# Minibinder design against a TNase-like domain-containing protein from Pseudomonadota

Target sequence: MRDRGCILIDYDDKALSRKFRLWFPFTVCGAITIATIIASPTNVEAAERVKLSTAIEKCTASVRNTCVVDGDTLWLRGNKIRVADIDTPEISEPKCPSELALGNRATERFIALINEGPFEMQAWPGRGVDRYRRKLRVLVRNGRSLGDLLVSEGLARTWTGRREPWCDR

Starting minibinder: QYGASFIDNVPDDADPEYYRRQFEKTRRRYLEAREEARRNGSREMEDYLETLRARMRYYREKMQ

In silico complex, binder last:
Amino acid sequence: MRDRGCILIDYDDKALSRKFRLWFPFTVCGAITIATIIASPTNVEAAERVKLSTAIEKCTASVRNTCVVDGDTLWLRGNKIRVADIDTPEISEPKCPSELALGNRATERFIALINEGPFEMQAWPGRGVDRYRRKLRVLVRNGRSLGDLLVSEGLARTWTGRREPWCDR
Amino acid sequence: QYGASFIDNVPDDADPEYYRRQFEKTRRRYLEAREEARRNGSREMEDYLETLRARMRYYREKMQ
């Protein structure tokens, strides 16, 4: 398509050398436009402070309002929360005995950490909800992630962007 | 006993075919673990086998 003149069209010019002379020179315009878009931090959500009136417990089959599912997942006031900065061993479909055992320990420790007192929920950067409609949050107390505490105790791993196996397979 | 984490992870729109697939997957894991338990039984292995048995019972009930 020779309509551009090289013409220089819109921002498709990867080289940015001489082909930017469409119907107006985009070199200057592009820089201005790009800078404006980048400066928009309005998506930051305020941290939510959480103070429970009663001790949280592990979820039962019939109660899913405010309870702990496992070491990285809980329900809070009807919202399912994924603790997004960590991964804990699965207790729903464990792939080996040690995964189940460690996952149970992580779950019990997470319940204990939550019950130690108030904490804040902070939105996960860039994405507040996953494709399963779980809210993605970091739980923080006194400037420390509760998830990082689980990691320091060997009960979780820092989230790396993918699930890593807990069993040797 | 099914466990709360397990029940919470079942899809809302699960149908009998989902439950059949989960039953077969769980049964295979159970048989492998039971064979391993003959060689290296432990409390962790016993808890694992019990968990898998509970999963199989739940999935079988739901395959109706």

All structures and outcomes described here are model predictions, and none is an experimental measurement.

## I7D + Q22T + Y48S

With I7D + Q22T + Y48S, the design is predicted to bind far worse than the parent sequence (the best so far, here the starting minibinder). The model cannot place it reliably on the target.

In the parent, loop residue I7 only grazes target R64, and Q22 in helix 1 grazes target E93. Y48 in helix 2 lies against target P94, K95, C96, P97 and L100 and hydrogen-bonds to the backbone of P94 through C96. Losing that ring is a plausible cause, but the three changes are not separated. None is kept.

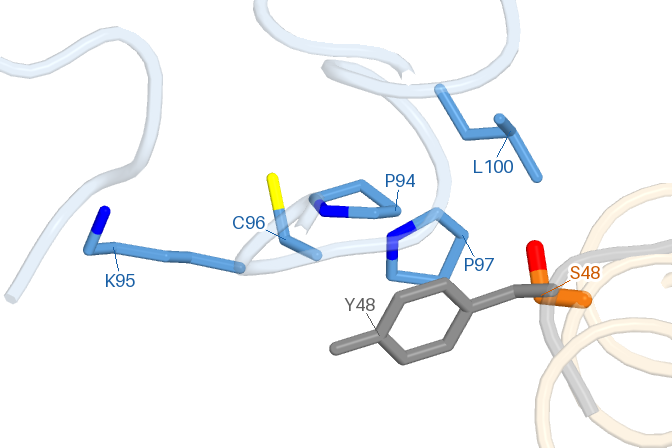
Y48S laid onto the parent's pose beside target P94, K95, C96, P97 and L100, with the old side chain gray, the new one orange and target residues blue. Only one of the repeated predictions is pictured each time, with dashes for its possible hydrogen bonds; some don't hold up in repeat predictions, and the text doesn't count them.

## R55M

R55M is expected to be a weaker binder and is dropped. R55 in helix 2 rests against target S92 and hydrogen-bonds to the backbone of I91 and S92. Methionine contacts target E93 instead, while binder T51 moves from target L100 to P94. The cost probably comes from losing those hydrogen bonds, which a methionine side chain cannot donate.

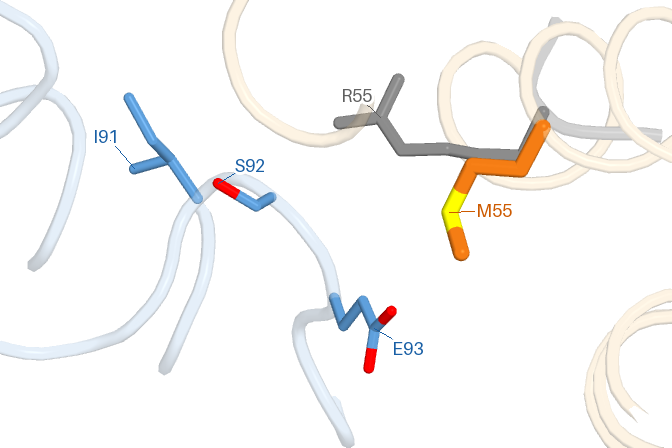
R55M with target I91, S92 and E93.

## R55Y

By the model, R55Y is less likely to bind, so arginine stays. Tyrosine still touches target S92 but makes no backbone hydrogen bonds, and binder F6 loses its own contact with S92. Together with R55M, this suggests that bulk alone cannot replace polar contact with this target loop.

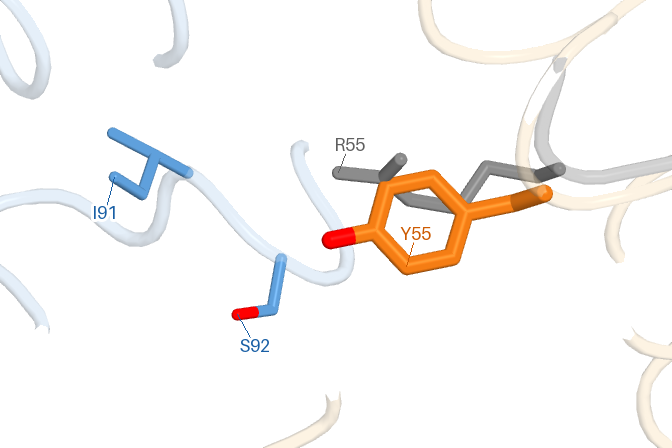
R55Y with target I91 and S92.

## Y48K

The Y48K design is predicted to bind much worse and is discarded. No dependable complex emerges, and this time position 48 alone is responsible. A flexible, charged lysine is probably a poor substitute for a flat ring against the largely nonpolar surface of target P94, C96, P97 and L100.

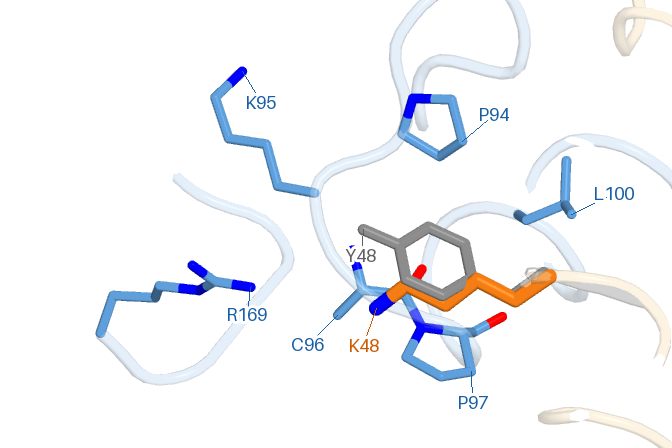
Y48K laid onto the parent's pose, with target P94 through P97, L100 and R169.

## E32S

E32S leaves predicted binding about the same and is not adopted. Neither glutamate nor serine at this helix 1 position keeps a lasting contact with the target. Binder D8 and R29 gain packing against target R64 and K95, respectively, without evident benefit.

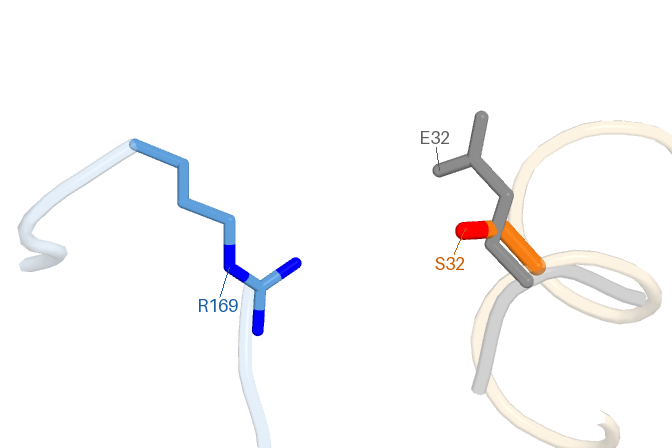
E32S with target R169.

## R29K + E44R + Y48R

Combining R29K + E44R + Y48R gives what is expected to be a far weaker binder, and the parent sequence stands. The model finds no trustworthy placement for it.

In the parent, R29 in helix 1 sits near the like-charged target K95, and E44 in helix 2 leans on target A101. Y48R again trades the central ring for a positive chain. That echoes Y48K, although the other changes may contribute.

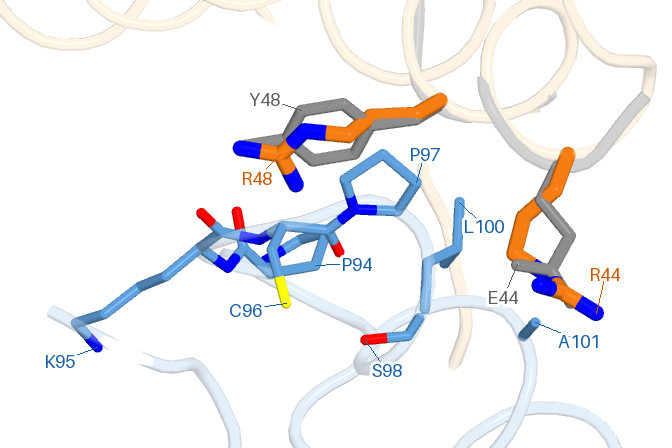
Y48R and E44R laid onto the parent's pose, with target P94 through S98, L100 and A101.

## D47F

D47F is predicted to bind worse and is set aside. D47 in helix 2 only brushes target L100, whereas phenylalanine settles against it. An added hydrophobic contact would ordinarily look favorable, so the contacts do not explain this result.

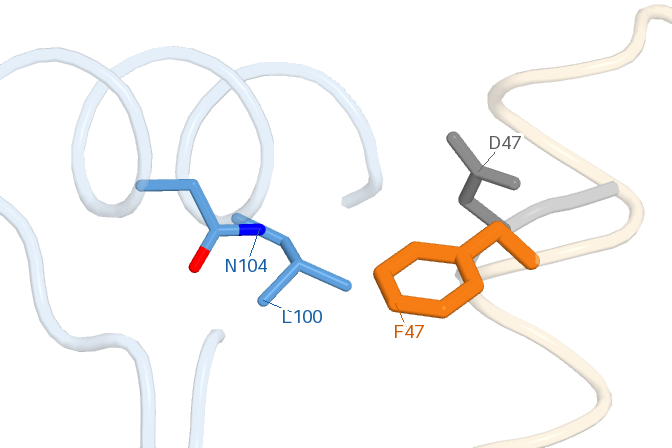
D47F with target L100 and N104.

## Q22K

Q22K is expected to be a stronger binder and becomes the parent sequence. Where glutamine hardly reaches target E93, lysine forms a salt bridge with it. Binder R29 also gains packing against target K95. The improvement likely comes from giving the acidic E93 a partner with both the reach and the opposite charge.

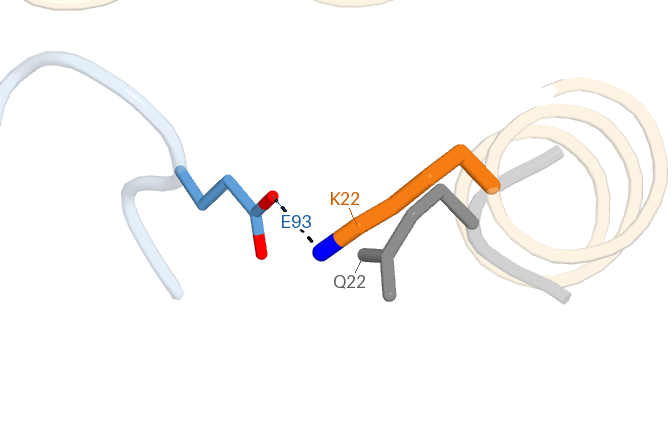
Q22K with target E93.

## S5Y

By the model, S5Y is about as likely to bind as the parent, which is retained. S5 in the N-terminal loop touches target I91, while tyrosine contacts target K58 and the binder shifts.

Among the gains is a salt bridge from binder K25 to target E93. Binder A4, D8 and N9 lose interactions with target C59, R64 and S92, respectively. Gains and losses appear to cancel.

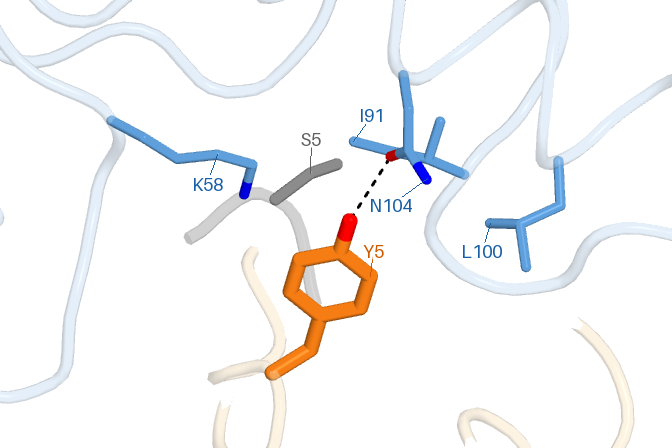
S5Y with the old binder laid onto the new pose, beside target K58, I91, L100 and N104.

## D8L + K22P + K25D

The design carrying D8L + K22P + K25D is predicted to bind far worse, and none of its changes is kept. Its position on the target is uncertain.

D8L removes the binder loop's salt bridges to target R64 and K80 and its hydrogen bond to W75. K22P removes the bridge to target E93 and puts a helix-disrupting proline in helix 1. K25 has no persistent contact in the parent, but aspartate there could repel E93. Any of these could contribute.

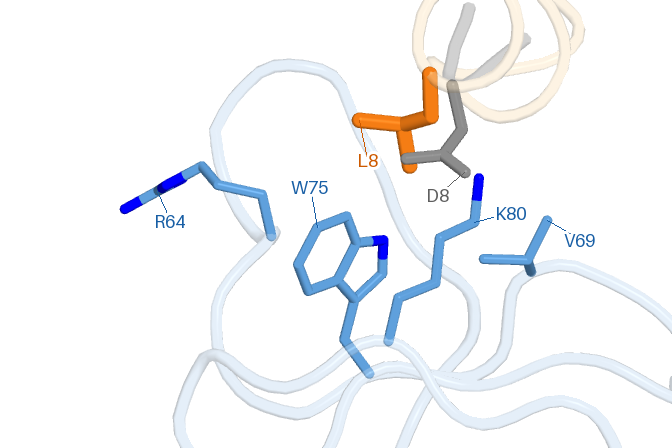
D8L with target R64, V69, W75 and K80.

## A4G

A4G makes no real difference to predicted binding and is not carried forward. In the binder's loop, alanine nestles against target C59, while glycine forms a backbone-to-backbone hydrogen bond with it. One modest contact seems to replace another.

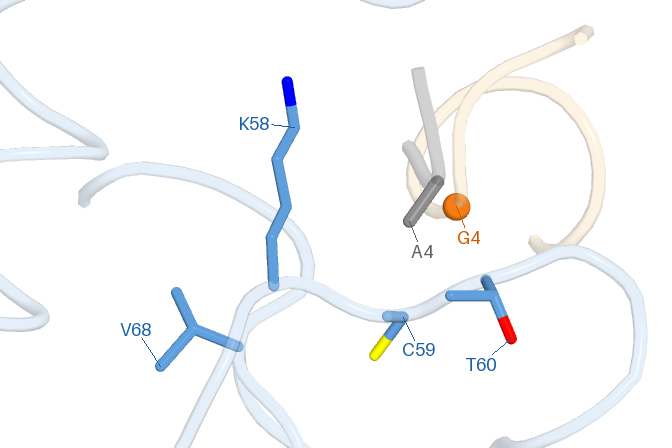
A4G with target K58, C59, T60 and V68.

## Y48W

With Y48W, the design is much less likely to bind, by the model, and tyrosine stays. Its close fit against target P94 through P97 and L100 gives way to a complex that cannot be modelled with confidence. Being aromatic is evidently not enough: the larger double ring may not fit this surface.

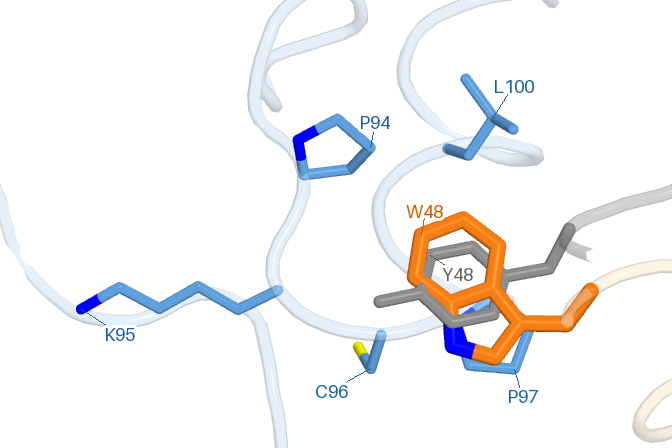
Y48W with target P94, K95, C96, P97 and L100.

## N9D

Predicted binding is essentially unchanged by N9D, so the parent sequence remains. Both side chains hydrogen-bond from the binder's loop to target S92. Aspartate brings a negative charge near target E90, and binder R29 loses its packing against target K95, but neither has a clear cost.

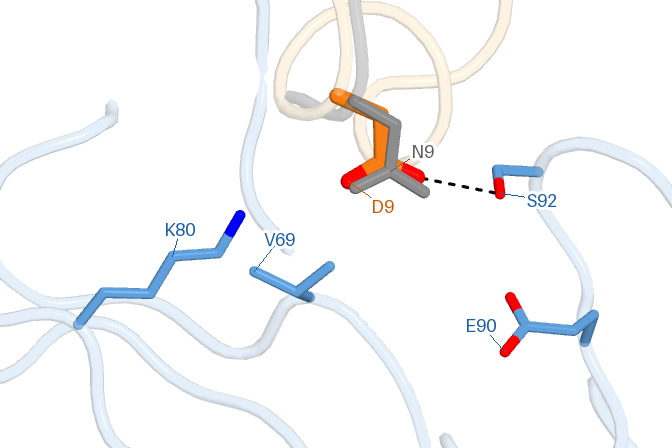
N9D with target V69, K80, E90 and S92.

## E44N

E44N is expected to be a much weaker binder and is dropped. Glutamate reaches target A101, whereas the shorter asparagine only skims P97. Binder T51 also loses contact with target L100, although D8 gains packing against target K80. Position 44 may need enough length to support helix 2 against the target's helix, though the drop is large for such modest contact changes.

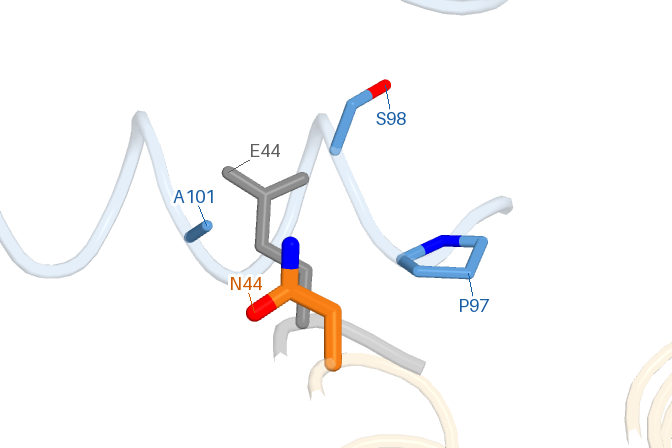
E44N with target P97, S98 and A101.

## T51H

The T51H design is predicted to bind better and takes over as the parent sequence. Threonine in helix 2 touches only target L100. Histidine keeps that contact, extends to S92 and P94, and hydrogen-bonds to the S92 backbone.

Binder R55 gives up its own bond to that backbone and lies against target E93, while R29 gains a bond to the target's K95 backbone. A polar ring probably suits this spot because it can cover nonpolar surface and satisfy a backbone group at once.

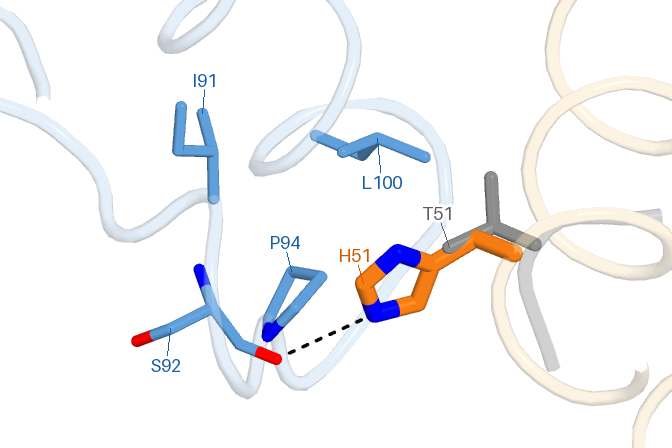
T51H with target I91, S92, P94 and L100.

## E44M

E44M is expected to bind about as well as the parent and is not kept. Methionine maintains contact with target A101 and adds P97 and S98, but binder R29 and Y48 lose their hydrogen bonds to the target's K95 backbone. Set beside E44N, this suggests that reach matters more than negative charge at position 44.

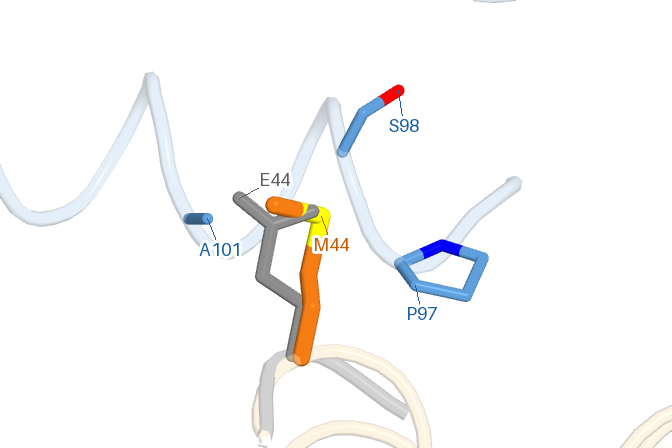
E44M with target P97, S98 and A101.

## S5I + E44Q + Y48F

By the model, S5I + E44Q + Y48F is more likely to bind, and it becomes the parent sequence. F48 covers the same target residues as tyrosine without its hydrogen bonds, so the hydroxyl appears dispensable in this setting. Q44 still reaches target A101. I5 loses serine's contacts with target I91 and S92.

The binder shifts, and its F6 leaves target S92 to lie against C59, T60 and R64. Binder D8 and N9 lose their hydrogen bonds to target W75 and S92, respectively. The new seat for F6 may help, but no single change can be credited.

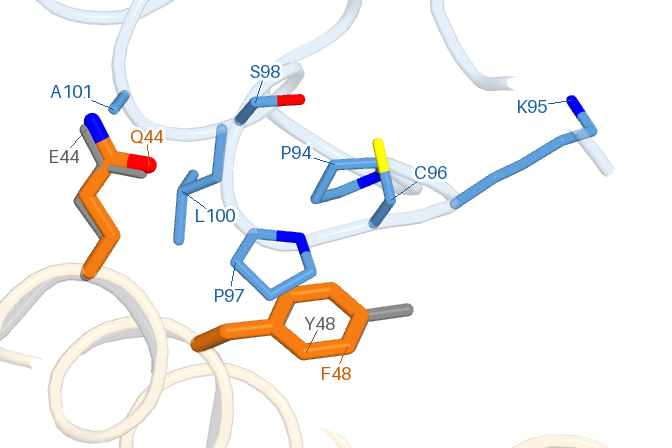
Y48F and E44Q with target P94 through S98, L100 and A101.

## F6Y

F6Y is predicted to bind about equally well, so phenylalanine stays. Both rings sit between the binder's loop and target C59, T60, R64 and V69. Tyrosine adds a hydrogen bond to target W75 with no clear gain, perhaps because that bond only replaces one with water.

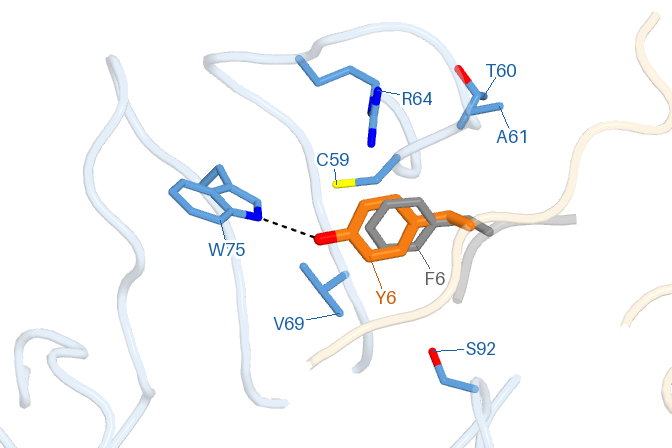
F6Y with target C59, T60, A61, R64, V69, W75 and S92.

## Final design

The best design overall carries S5I + Q22K + E44Q + Y48F + T51H. It is predicted to bind far better than the starting minibinder, and its interface is modelled with confidence.

Final sequence: QYGAIFIDNVPDDADPEYYRRKFEKTRRRYLEAREEARRNGSRQMEDFLEHLRARMRYYREKMQ

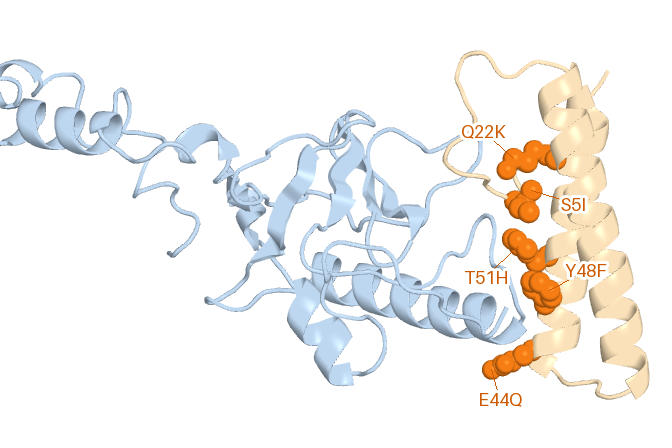
The final complex, with the target pale blue, the binder pale orange and side chains that differ from the start as orange spheres.

## What this target wants from a binder

The predictions favor an interface built on helix 2, with phenylalanine or tyrosine at binder position 48 covering target P94 through P97 and L100. Histidine at 51 extends this patch and bonds to the target's S92 backbone. Position 44 suits a side chain long enough to reach target A101, such as glutamate, glutamine or methionine, while binder M45 rests against target P97.

Around this core, the predictions favor lysine at 22 to pair with target E93, and arginine at 55. In the binder's loop, either phenylalanine or tyrosine at 6 fits against target C59, T60, R64 and V69. The final model also pairs binder D8 with target K80 and binder E36 with target R169, though neither position is tested alone.

The changes to avoid, by the model, are lysine or tryptophan at 48, asparagine at 44, methionine or tyrosine at 55, and phenylalanine at 47. Serine and arginine at 48 are also suspect, although they appear only alongside other changes.